Target, RuvC (crossover junction endodeoxyribonuclease, bacterial; possibly one domain of it): MLTLGIDPGLARIGYGVVSSDGDTVALLDYGCLETHPGTPYPDRLKYIYDSVRRLVRRYKPDAVALESLFFFRNARTVMKVSEARGVIVLAIGTCHVPAFEYTPQQVKQAVSSYGMESKKNVEIAVRQILGVEEHITPDDTADAIAIALCHTFTGAYREAVLAEETDDCSD
Binder, starting nanobody: QVQLQESGGGLVQAGGSLRLSCAASGNISRIYYMGWYRQAPGKEREFVAGIIFRLINYADSVKGRFTISRDNAKNTVYLQMNSLKPEDTAVYYCAAKIMGYGEQYWGQGTQVTVSS

Co-folded model of the target and the binder:
Amino acid sequence: MLTLGIDPGLARIGYGVVSSDGDTVALLDYGCLETHPGTPYPDRLKYIYDSVRRLVRRYKPDAVALESLFFFRNARTVMKVSEARGVIVLAIGTCHVPAFEYTPQQVKQAVSSYGMESKKNVEIAVRQILGVEEHITPDDTADAIAIALCHTFTGAYREAVLAEETDDCSD
Amino acid sequence: QVQLQESGGGLVQAGGSLRLSCAASGNISRIYYMGWYRQAPGKEREFVAGIIFRLINYADSVKGRFTISRDNAKNTVYLQMNSLKPEDTAVYYCAAKIMGYGEQYWGQGTQVTVSS
């Protein structure tokens, strides 16, 4: 099973690609998509849309995992992040890959409790699970990998927020 | 549903050894994590050792003295405890996580008492 995790955002969008055969888990790739505040807002959203479609086409994941929206941030910030998240969801939907949502609490619980260090820091927990010695930066990337792991560990019976369709991701 | 049964606890002199076992039953084909925790009277439950897939992790206080291992044929995880100290006295709990579920399952615990 191959899972693409996405930590939604406007200026930075973390992503991570995790595979599992049930006996092992491996980190295949990770990164961060960036948009500049000086770029016109519609062009930032278009870049996000195109980039997410490109990621899905490149990796052909069995599922995409997303973090749910926060409700405890500034209302103006939440609206822009929500709009960017909507564009991410749309991009996934055009590729006909099932998408799943997880709360920050679900993600943290799924990757914690494997050692003292991991219960306090998501980046440390991700490294312990995957056997990675190097720091994973920026934090958005580590969070995206954790979202992918959360789906890998807990998502087998979860209902998708986007149903899979038969068509491939079109150009 | 997973059921976990610990065994192997008891009384031992300081410097001695014990081997704990935890047998899993039920829907065990999807277990991706098994671990040991312990709780001394008046203290919070603390992590001791765990296996997540192939990776093994130990609490600093037990490194070099305790060894966790797994027998997949018997669906059992073991904790070999060597060079035991009075501060290792606690109830030891087995825990497991099943792929597809977000919650951790616990055994009933087994008492380990280390006398000076």

RuvC is the nuclease that cuts Holliday junctions during DNA recombination. Residues of both chains are numbered sequentially along the sequences shown.

In the starting complex, the nanobody met four neighbouring parts of the target: the loop and strand from Gly22 to Val25, the segment around Gln109 and Ser113 to Gly115, the stretch from Ile129 to Gly131, and the helical residue Phe153. Much of this surface is hydrophobic or aromatic, with exposed backbone between. The binder's Tyr32, Ile52, Phe53, Met99 and Gly100 all touched Phe153, while its Tyr32, Tyr37, Asn57 and Lys97 supplied hydrogen bonds around the Gln109–Tyr114 segment.

Every structure and every binding outcome described here was computed, not measured. Each mutant was built on the template, the best design so far, and compared with it; a mutant became the new template only if it was predicted to bind better.

## Mutant 1: Ile98 and Glu103

Binding was evaluated for leucine in place of Ile98 together with glutamine in place of Glu103, which was predicted to hurt binding badly. Both positions lie in CDR3. Ile98 had only grazed the target's Phe153, and Glu103 had no lasting contact. The mutant's modelled pose was not reliable. Such slight contacts do not explain so large a loss, and the two substitutions cannot be separated. The template stayed as it was.

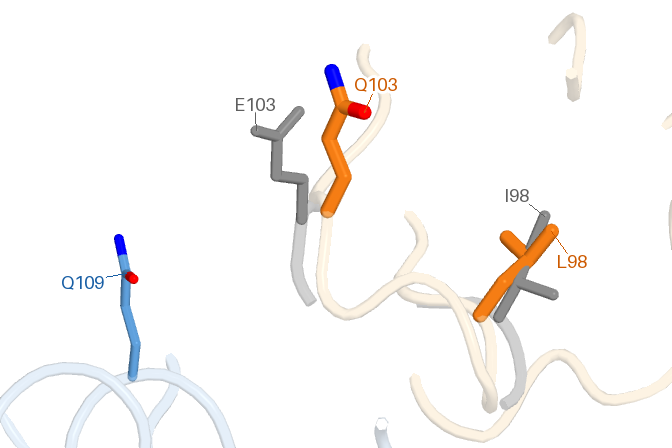
Leucine in place of Ile98 and glutamine in place of Glu103, near target Gln109; old side chains are gray, new ones orange and target residues blue. In every panel, a dashed line is a polar contact in that particular model; a bond that most other predictions lack is treated as absent in the text.

## Mutant 2: Met99

Introduced into the template, isoleucine in place of Met99 gave a predicted affinity that was compromised. Met99, in CDR3, had lain against the target's Gly22 and Phe153, and no dependable placement was predicted for the mutant. Both side chains are hydrophobic, so the loss more likely reflected shape: isoleucine is shorter and branched. The template was kept.

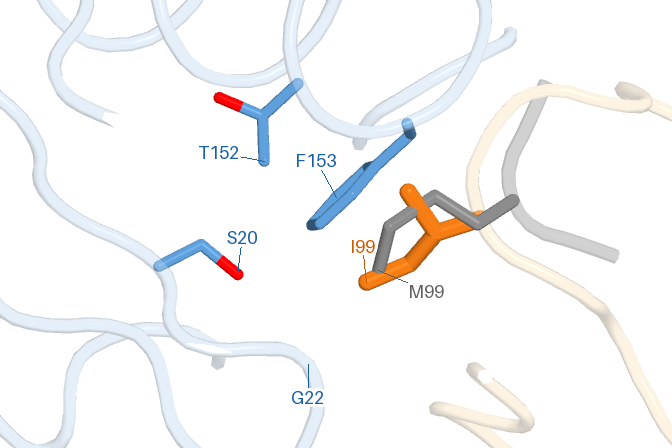
Isoleucine in place of Met99, with target residues Ser20, Gly22, Thr152 and Phe153.

## Mutant 3: Phe53

I would call leucine in place of Phe53 a predicted loser for binding the target. This CDR2 residue had covered the target's Gly22, Asp23, Thr24, Val25 and Phe153, the broadest contact of any binder side chain. With leucine, the model no longer settled on a trustworthy arrangement. Both residues are hydrophobic, so a change in polarity does not account for the result. The template did not change.

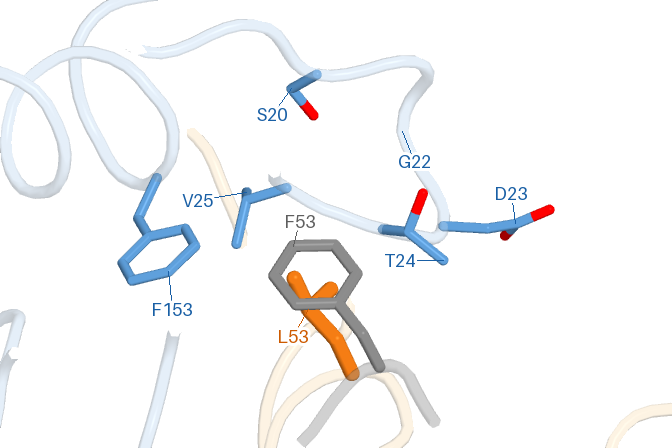
Leucine in place of Phe53, with target residues Ser20, Gly22, Asp23, Thr24, Val25 and Phe153.

## Mutant 4: Tyr101

Binding was evaluated for aspartate in place of Tyr101, which was predicted to hurt binding. In this template the CDR3 tyrosine made only fleeting contact with the target's Phe153 and Thr154. The substitution exchanged a large aromatic side chain for a small, negatively charged one, and the predicted pose became uncertain. The few contacts at this position do not explain why. The template was retained.

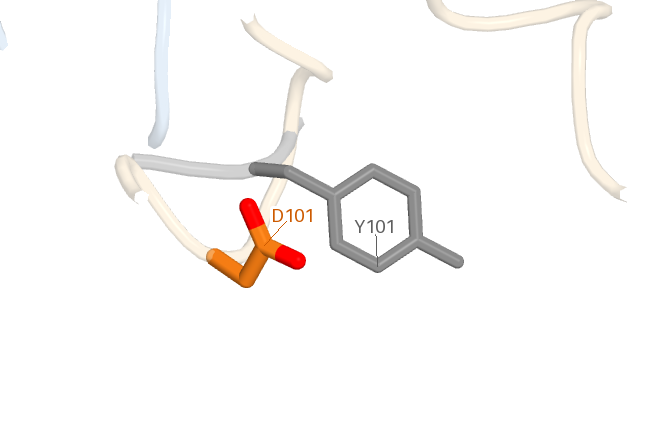
Aspartate in place of Tyr101; no target residue is close enough to be drawn.

## Mutant 5: Arg30

Introduced into the template, glycine in place of Arg30 gave a predicted affinity that was improved. Arg30, in CDR1, had no stable contact with the target, whereas Gly30 lightly touched Gly22 and Asp23. Elsewhere, the binder's Leu55 reached Gln128, the backbone of Gly100 hydrogen-bonded with that of Ala156, and Tyr101 hydrogen-bonded to Tyr157. Hydrogen bonds from Tyr37 to the backbone of Ser113 and from Lys97 to that of Gln109 were lost. The gain probably came from this wider rearrangement more than from glycine's own slight contacts. This mutant became the template, carrying Gly30 forward.

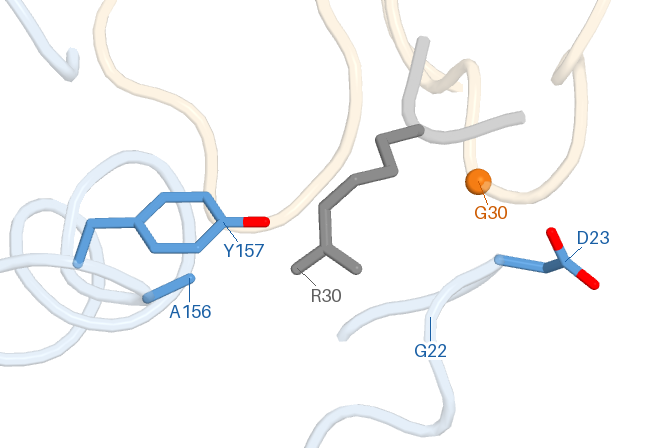
Glycine in place of Arg30, with target residues Gly22, Asp23, Ala156 and Tyr157.

## Mutant 6: Met99 on the new template

I would call isoleucine in place of Met99 a clear predicted loser for binding the target, far behind the template. Met99 now touched the target's Thr152 as well as Gly22 and Phe153. The mutant again lacked a credible pose. As before, the shorter, branched side chain may have been a poor substitute for methionine in this contact. The template, with Met99, stood.

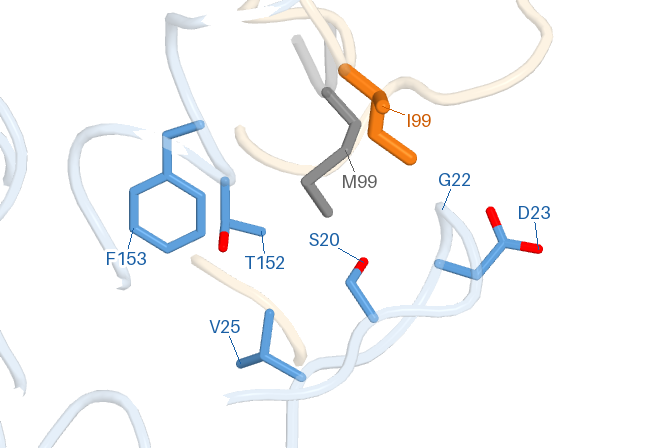
Isoleucine in place of Met99, laid onto the template's pose, with target residues Ser20, Gly22, Asp23, Val25, Thr152 and Phe153.

## Mutant 7: Phe53 to leucine

Binding was evaluated for leucine in place of Phe53, which was predicted to hurt binding severely. In the Gly30 template, Phe53 covered the target's Asp23, Thr24, Val25, Ile129 and Phe153. No firm placement was obtained for the mutant. Leucine's smaller side chain may not have filled this contact as the template presented it. Phe53 was kept.

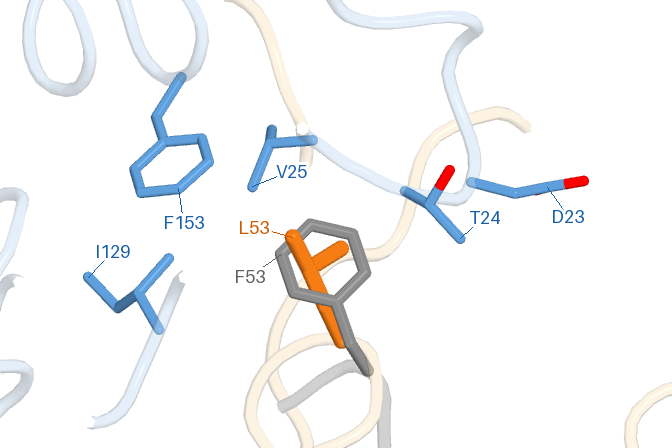
Leucine in place of Phe53, with target residues Asp23, Thr24, Val25, Ile129 and Phe153.

## Mutant 8: Phe53 to methionine

Introduced into the template, methionine in place of Phe53 gave a predicted affinity that was heavily compromised. The phenylalanine contacts at stake were the same five: Asp23, Thr24, Val25, Ile129 and Phe153. Methionine is hydrophobic and flexible, yet the model could not place the mutant with confidence. On this template, hydrophobic character alone was apparently not enough at position 53. The template was unchanged.

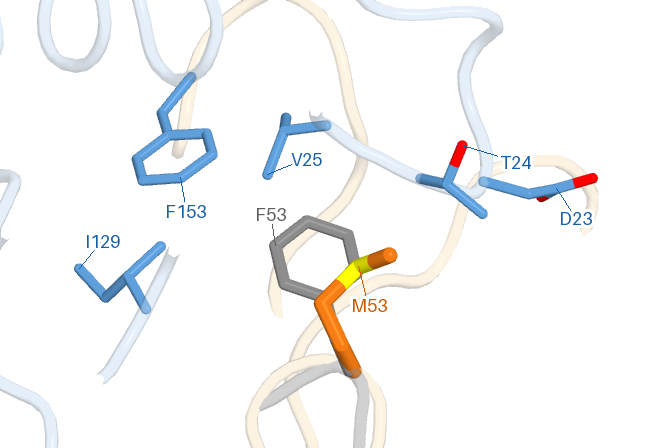
Methionine in place of Phe53, laid onto the template's pose, with target residues Asp23, Thr24, Val25, Ile129 and Phe153.

## Mutant 9: Asn57

I would call leucine in place of Asn57 a heavy predicted loser for binding the target. Asn57, in CDR2, had hydrogen-bonded through its side chain to the backbone of the target's Tyr114. The mutant's predicted pose was unreliable. Leucine's side chain cannot form hydrogen bonds, so losing that interaction is a likely part of the cause. Asn57 remained in the template.

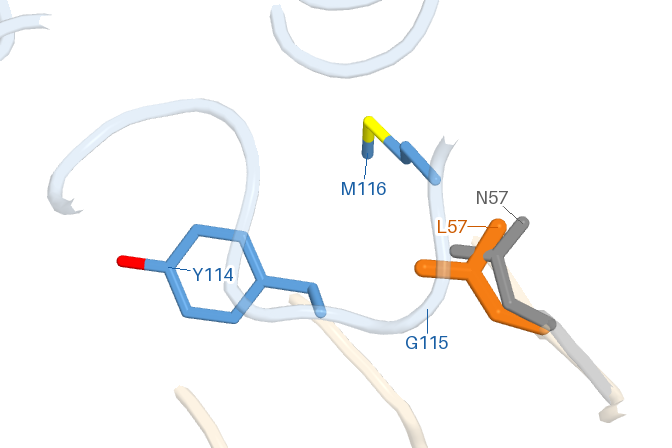
Leucine in place of Asn57, laid onto the template's pose, with target residues Tyr114, Gly115 and Met116.

## Mutant 10: Gly100 to leucine

Binding was evaluated for leucine in place of Gly100, which was predicted to hurt binding greatly. This CDR3 glycine had met the target through its backbone, hydrogen-bonding with the backbones of Phe153 and Ala156. The mutant gave no convincing complex. Leucine keeps a backbone but adds a bulky side chain, which may have been hard to accommodate so close to the target. The template kept its glycine.

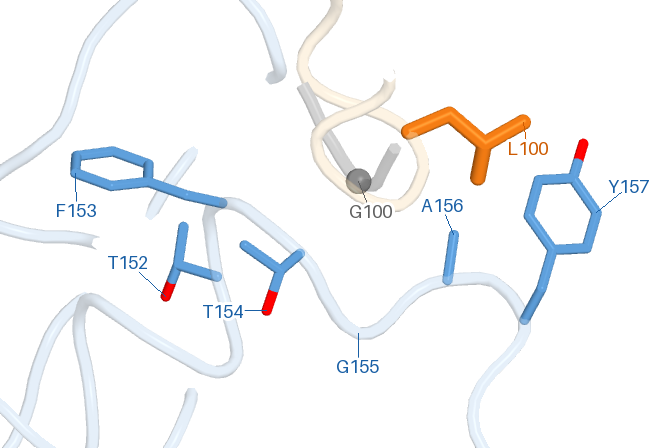
Leucine in place of Gly100, laid onto the template's pose, with target residues Thr152, Phe153, Thr154, Gly155, Ala156 and Tyr157.

## Mutant 11: Tyr101 to leucine

Introduced into the template, leucine in place of Tyr101 gave a predicted affinity that was greatly compromised. Since the arrival of Gly30, Tyr101 had been well engaged: its backbone hydrogen-bonded with that of the target's Phe153, and its side chain hydrogen-bonded to and lay against Tyr157. The mutant's pose could not be trusted. Leucine has neither a hydroxyl group nor an aromatic ring, so it probably could not replace the Tyr157 contact. Tyr101 was retained.

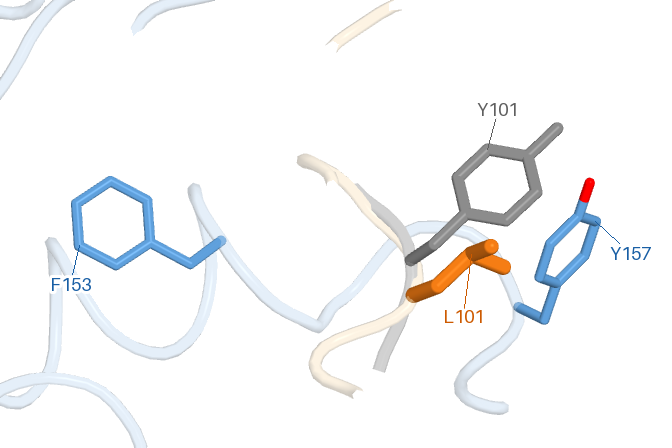
Leucine in place of Tyr101, with target residues Phe153 and Tyr157.

## Mutant 12: Phe53 to arginine

I would call arginine in place of Phe53 a severe predicted loser for binding the target. Phe53 still covered Asp23, Thr24, Val25, Ile129 and Phe153, and the mutant had no well-defined pose. A positively charged side chain is a poor match for the hydrophobic part of this patch, namely Val25, Ile129 and Phe153, which probably outweighed any attraction to Asp23. The template did not change.

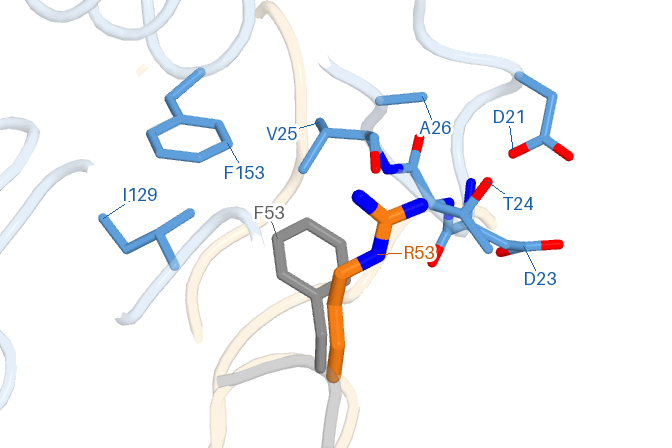
Arginine in place of Phe53, laid onto the template's pose, with target residues Asp21, Asp23, Thr24, Val25, Ala26, Ile129 and Phe153.

## Mutant 13: Gly100 to aspartate

Binding was evaluated for aspartate in place of Gly100, which was predicted to hurt binding strongly. The contacts at risk were again the backbone hydrogen bonds with Phe153 and Ala156, and again the predicted complex was not dependable. Aspartate is smaller than leucine but charged, so the shared difficulty may simply be the presence of a side chain. Gly100 stayed.

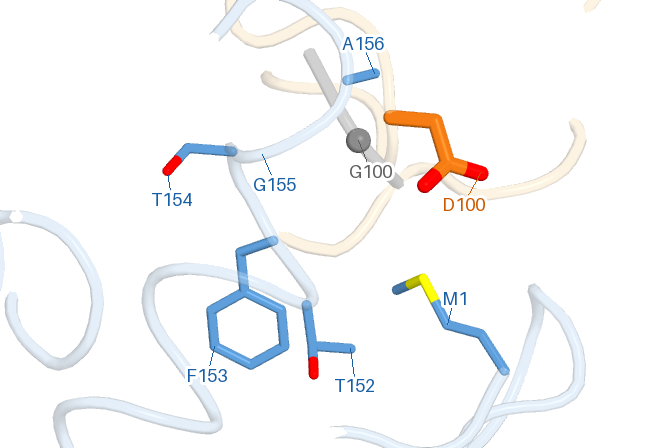
Aspartate in place of Gly100, with target residues Met1, Thr152, Phe153, Thr154, Gly155 and Ala156.

## Mutant 14: Gly102

Introduced into the template, aspartate in place of Gly102 gave a predicted affinity that was compromised. Position 102, in CDR3, skimmed the target's Thr154 both before and after. The differences lay nearby: Gly100 lost its backbone hydrogen bond with Ala156, and Tyr101 lost its hydrogen bonds with Phe153 and Tyr157. Leu55 gained contact with Gly131. The lost hydrogen bonds probably outweighed that gain. The template kept Gly102.

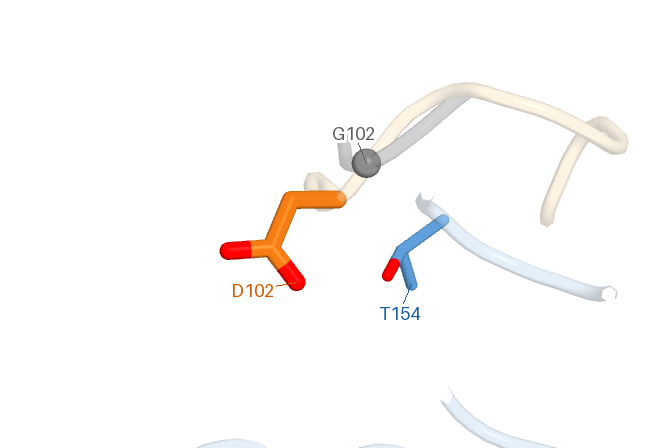
Aspartate in place of Gly102, with target residue Thr154.

## Mutant 15: Leu55 and Asn57

I would call alanine in place of Leu55 together with glutamate in place of Asn57 a predicted winner for binding the target, by a large margin. Both positions are in CDR2. Leu55 had rested on Gln128; Ala55 touched Gln128 and Ile129. Asn57's hydrogen bond to the backbone of Tyr114 gave way to hydrogen bonds from Glu57 to Ser113, both side chain and backbone, and a salt bridge with Lys120. The binder's Tyr33 moved from Tyr114 to Ser113, Tyr37 gained a hydrogen bond to the backbone of Tyr114, and Tyr32 lost its contacts there. Pairing a negative charge with Lys120 plausibly helped, but the two substitutions were not tested apart. Both were carried into the new template.

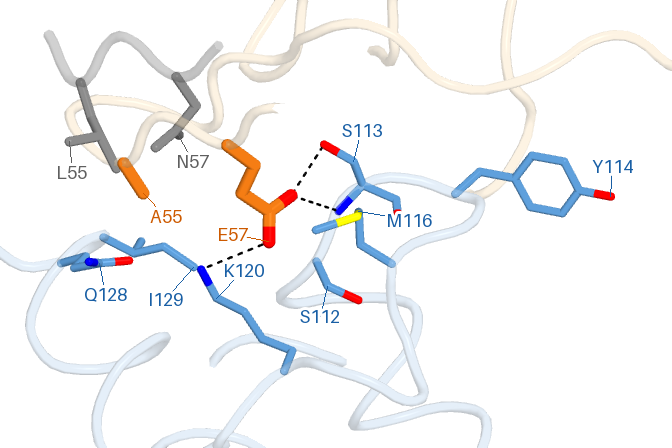
Alanine in place of Leu55 and glutamate in place of Asn57, with target residues Ser112, Ser113, Tyr114, Met116, Lys120, Gln128 and Ile129.

## Mutant 16: Phe53 on the newer template

Binding was evaluated for leucine in place of Phe53, which was predicted to help binding. Phe53 had touched the target's Asp23, Thr24, Val25 and Phe153; Leu53 gave up the first two, kept the others and added Ile129. Arg54 also gained contact with Ile129, while Ile52 lost Val111. Leucine's contacts were now entirely hydrophobic, which suits its side chain. The same substitution had failed on both earlier templates, so its value appears to depend on the surrounding residues, though the contacts do not show how. Leu53 joined the template.

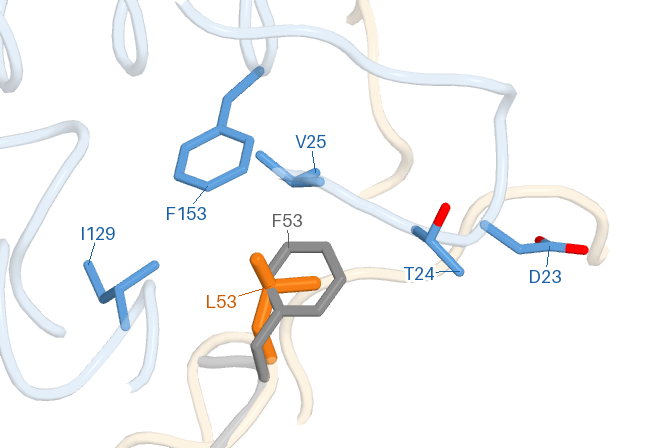
Leucine in place of Phe53, with target residues Asp23, Thr24, Val25, Ile129 and Phe153.

## Mutant 17: Lys97 and Tyr101

Introduced into the template, arginine in place of Lys97 together with asparagine in place of Tyr101 gave a predicted affinity that was conserved. Both positions are in CDR3. Lys97 had merely brushed Gln109, whereas Arg97 hydrogen-bonded to the backbones of Gln109 and Ser112 and lay against Tyr114. Asn101 still touched Tyr157 but lost Tyr101's hydrogen bonds with Phe153 and Tyr157. Gains at one position may have offset losses at the other, although the pair does not isolate either effect. The template was not replaced.

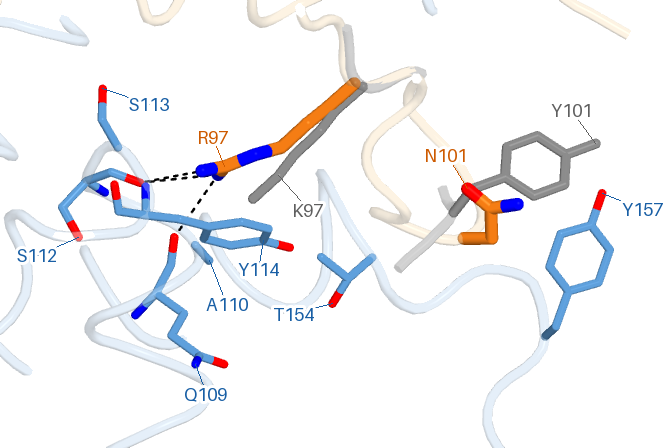
Arginine in place of Lys97 and asparagine in place of Tyr101, with target residues Gln109, Ala110, Ser112, Ser113, Tyr114, Thr154 and Tyr157.

## The best design

The best design was therefore mutant 16, which carried Gly30, Leu53, Ala55 and Glu57 and was predicted to bind far better than the starting nanobody.

Binder, best design: QVQLQESGGGLVQAGGSLRLSCAASGNISGIYYMGWYRQAPGKEREFVAGIILRAIEYADSVKGRFTISRDNAKNTVYLQMNSLKPEDTAVYYCAAKIMGYGEQYWGQGTQVTVSS

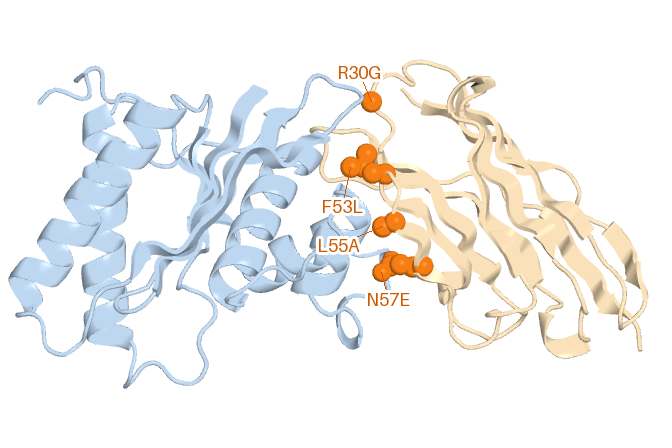
The whole final complex, with the target in pale blue, the binder in pale orange and the side chains that differ from the start as orange spheres.

## What this target wants from a binder

The predictions favored a hydrophobic centre facing the target's Val25, Ile129 and Phe153, supplied in the best design by Ile52, Leu53 and Met99. Position 53 needed a hydrophobic side chain, but which one depended on context: phenylalanine was preferred before Ala55 and Glu57 were present, and leucine afterwards. Arginine there fared badly, though it was tried only on an earlier template. Methionine was preferred to isoleucine at position 99 in both tests.

Around this centre, polar groups were favored where the target offered partners. Glu57 faced Ser113 and Lys120, and Asp60 formed a salt bridge with Lys119 in the final model. Leucine at position 57 was strongly disfavored. Ala55 came with Glu57, so its own worth remains unknown.

In CDR3, the predictions favored glycine at position 100, where backbone hydrogen bonds met Phe153 and Ala156 and both side chains tried were harmful. Glycine was also preferred to aspartate at position 102. Tyr101 suited Tyr157 better than leucine did; asparagine was tolerated only alongside Arg97, so neither can be judged alone. At position 30, glycine was preferred to an arginine that had no steady contact.

The patterns to avoid were therefore charge against the hydrophobic centre, side chains at position 100, and a purely hydrophobic residue at position 57.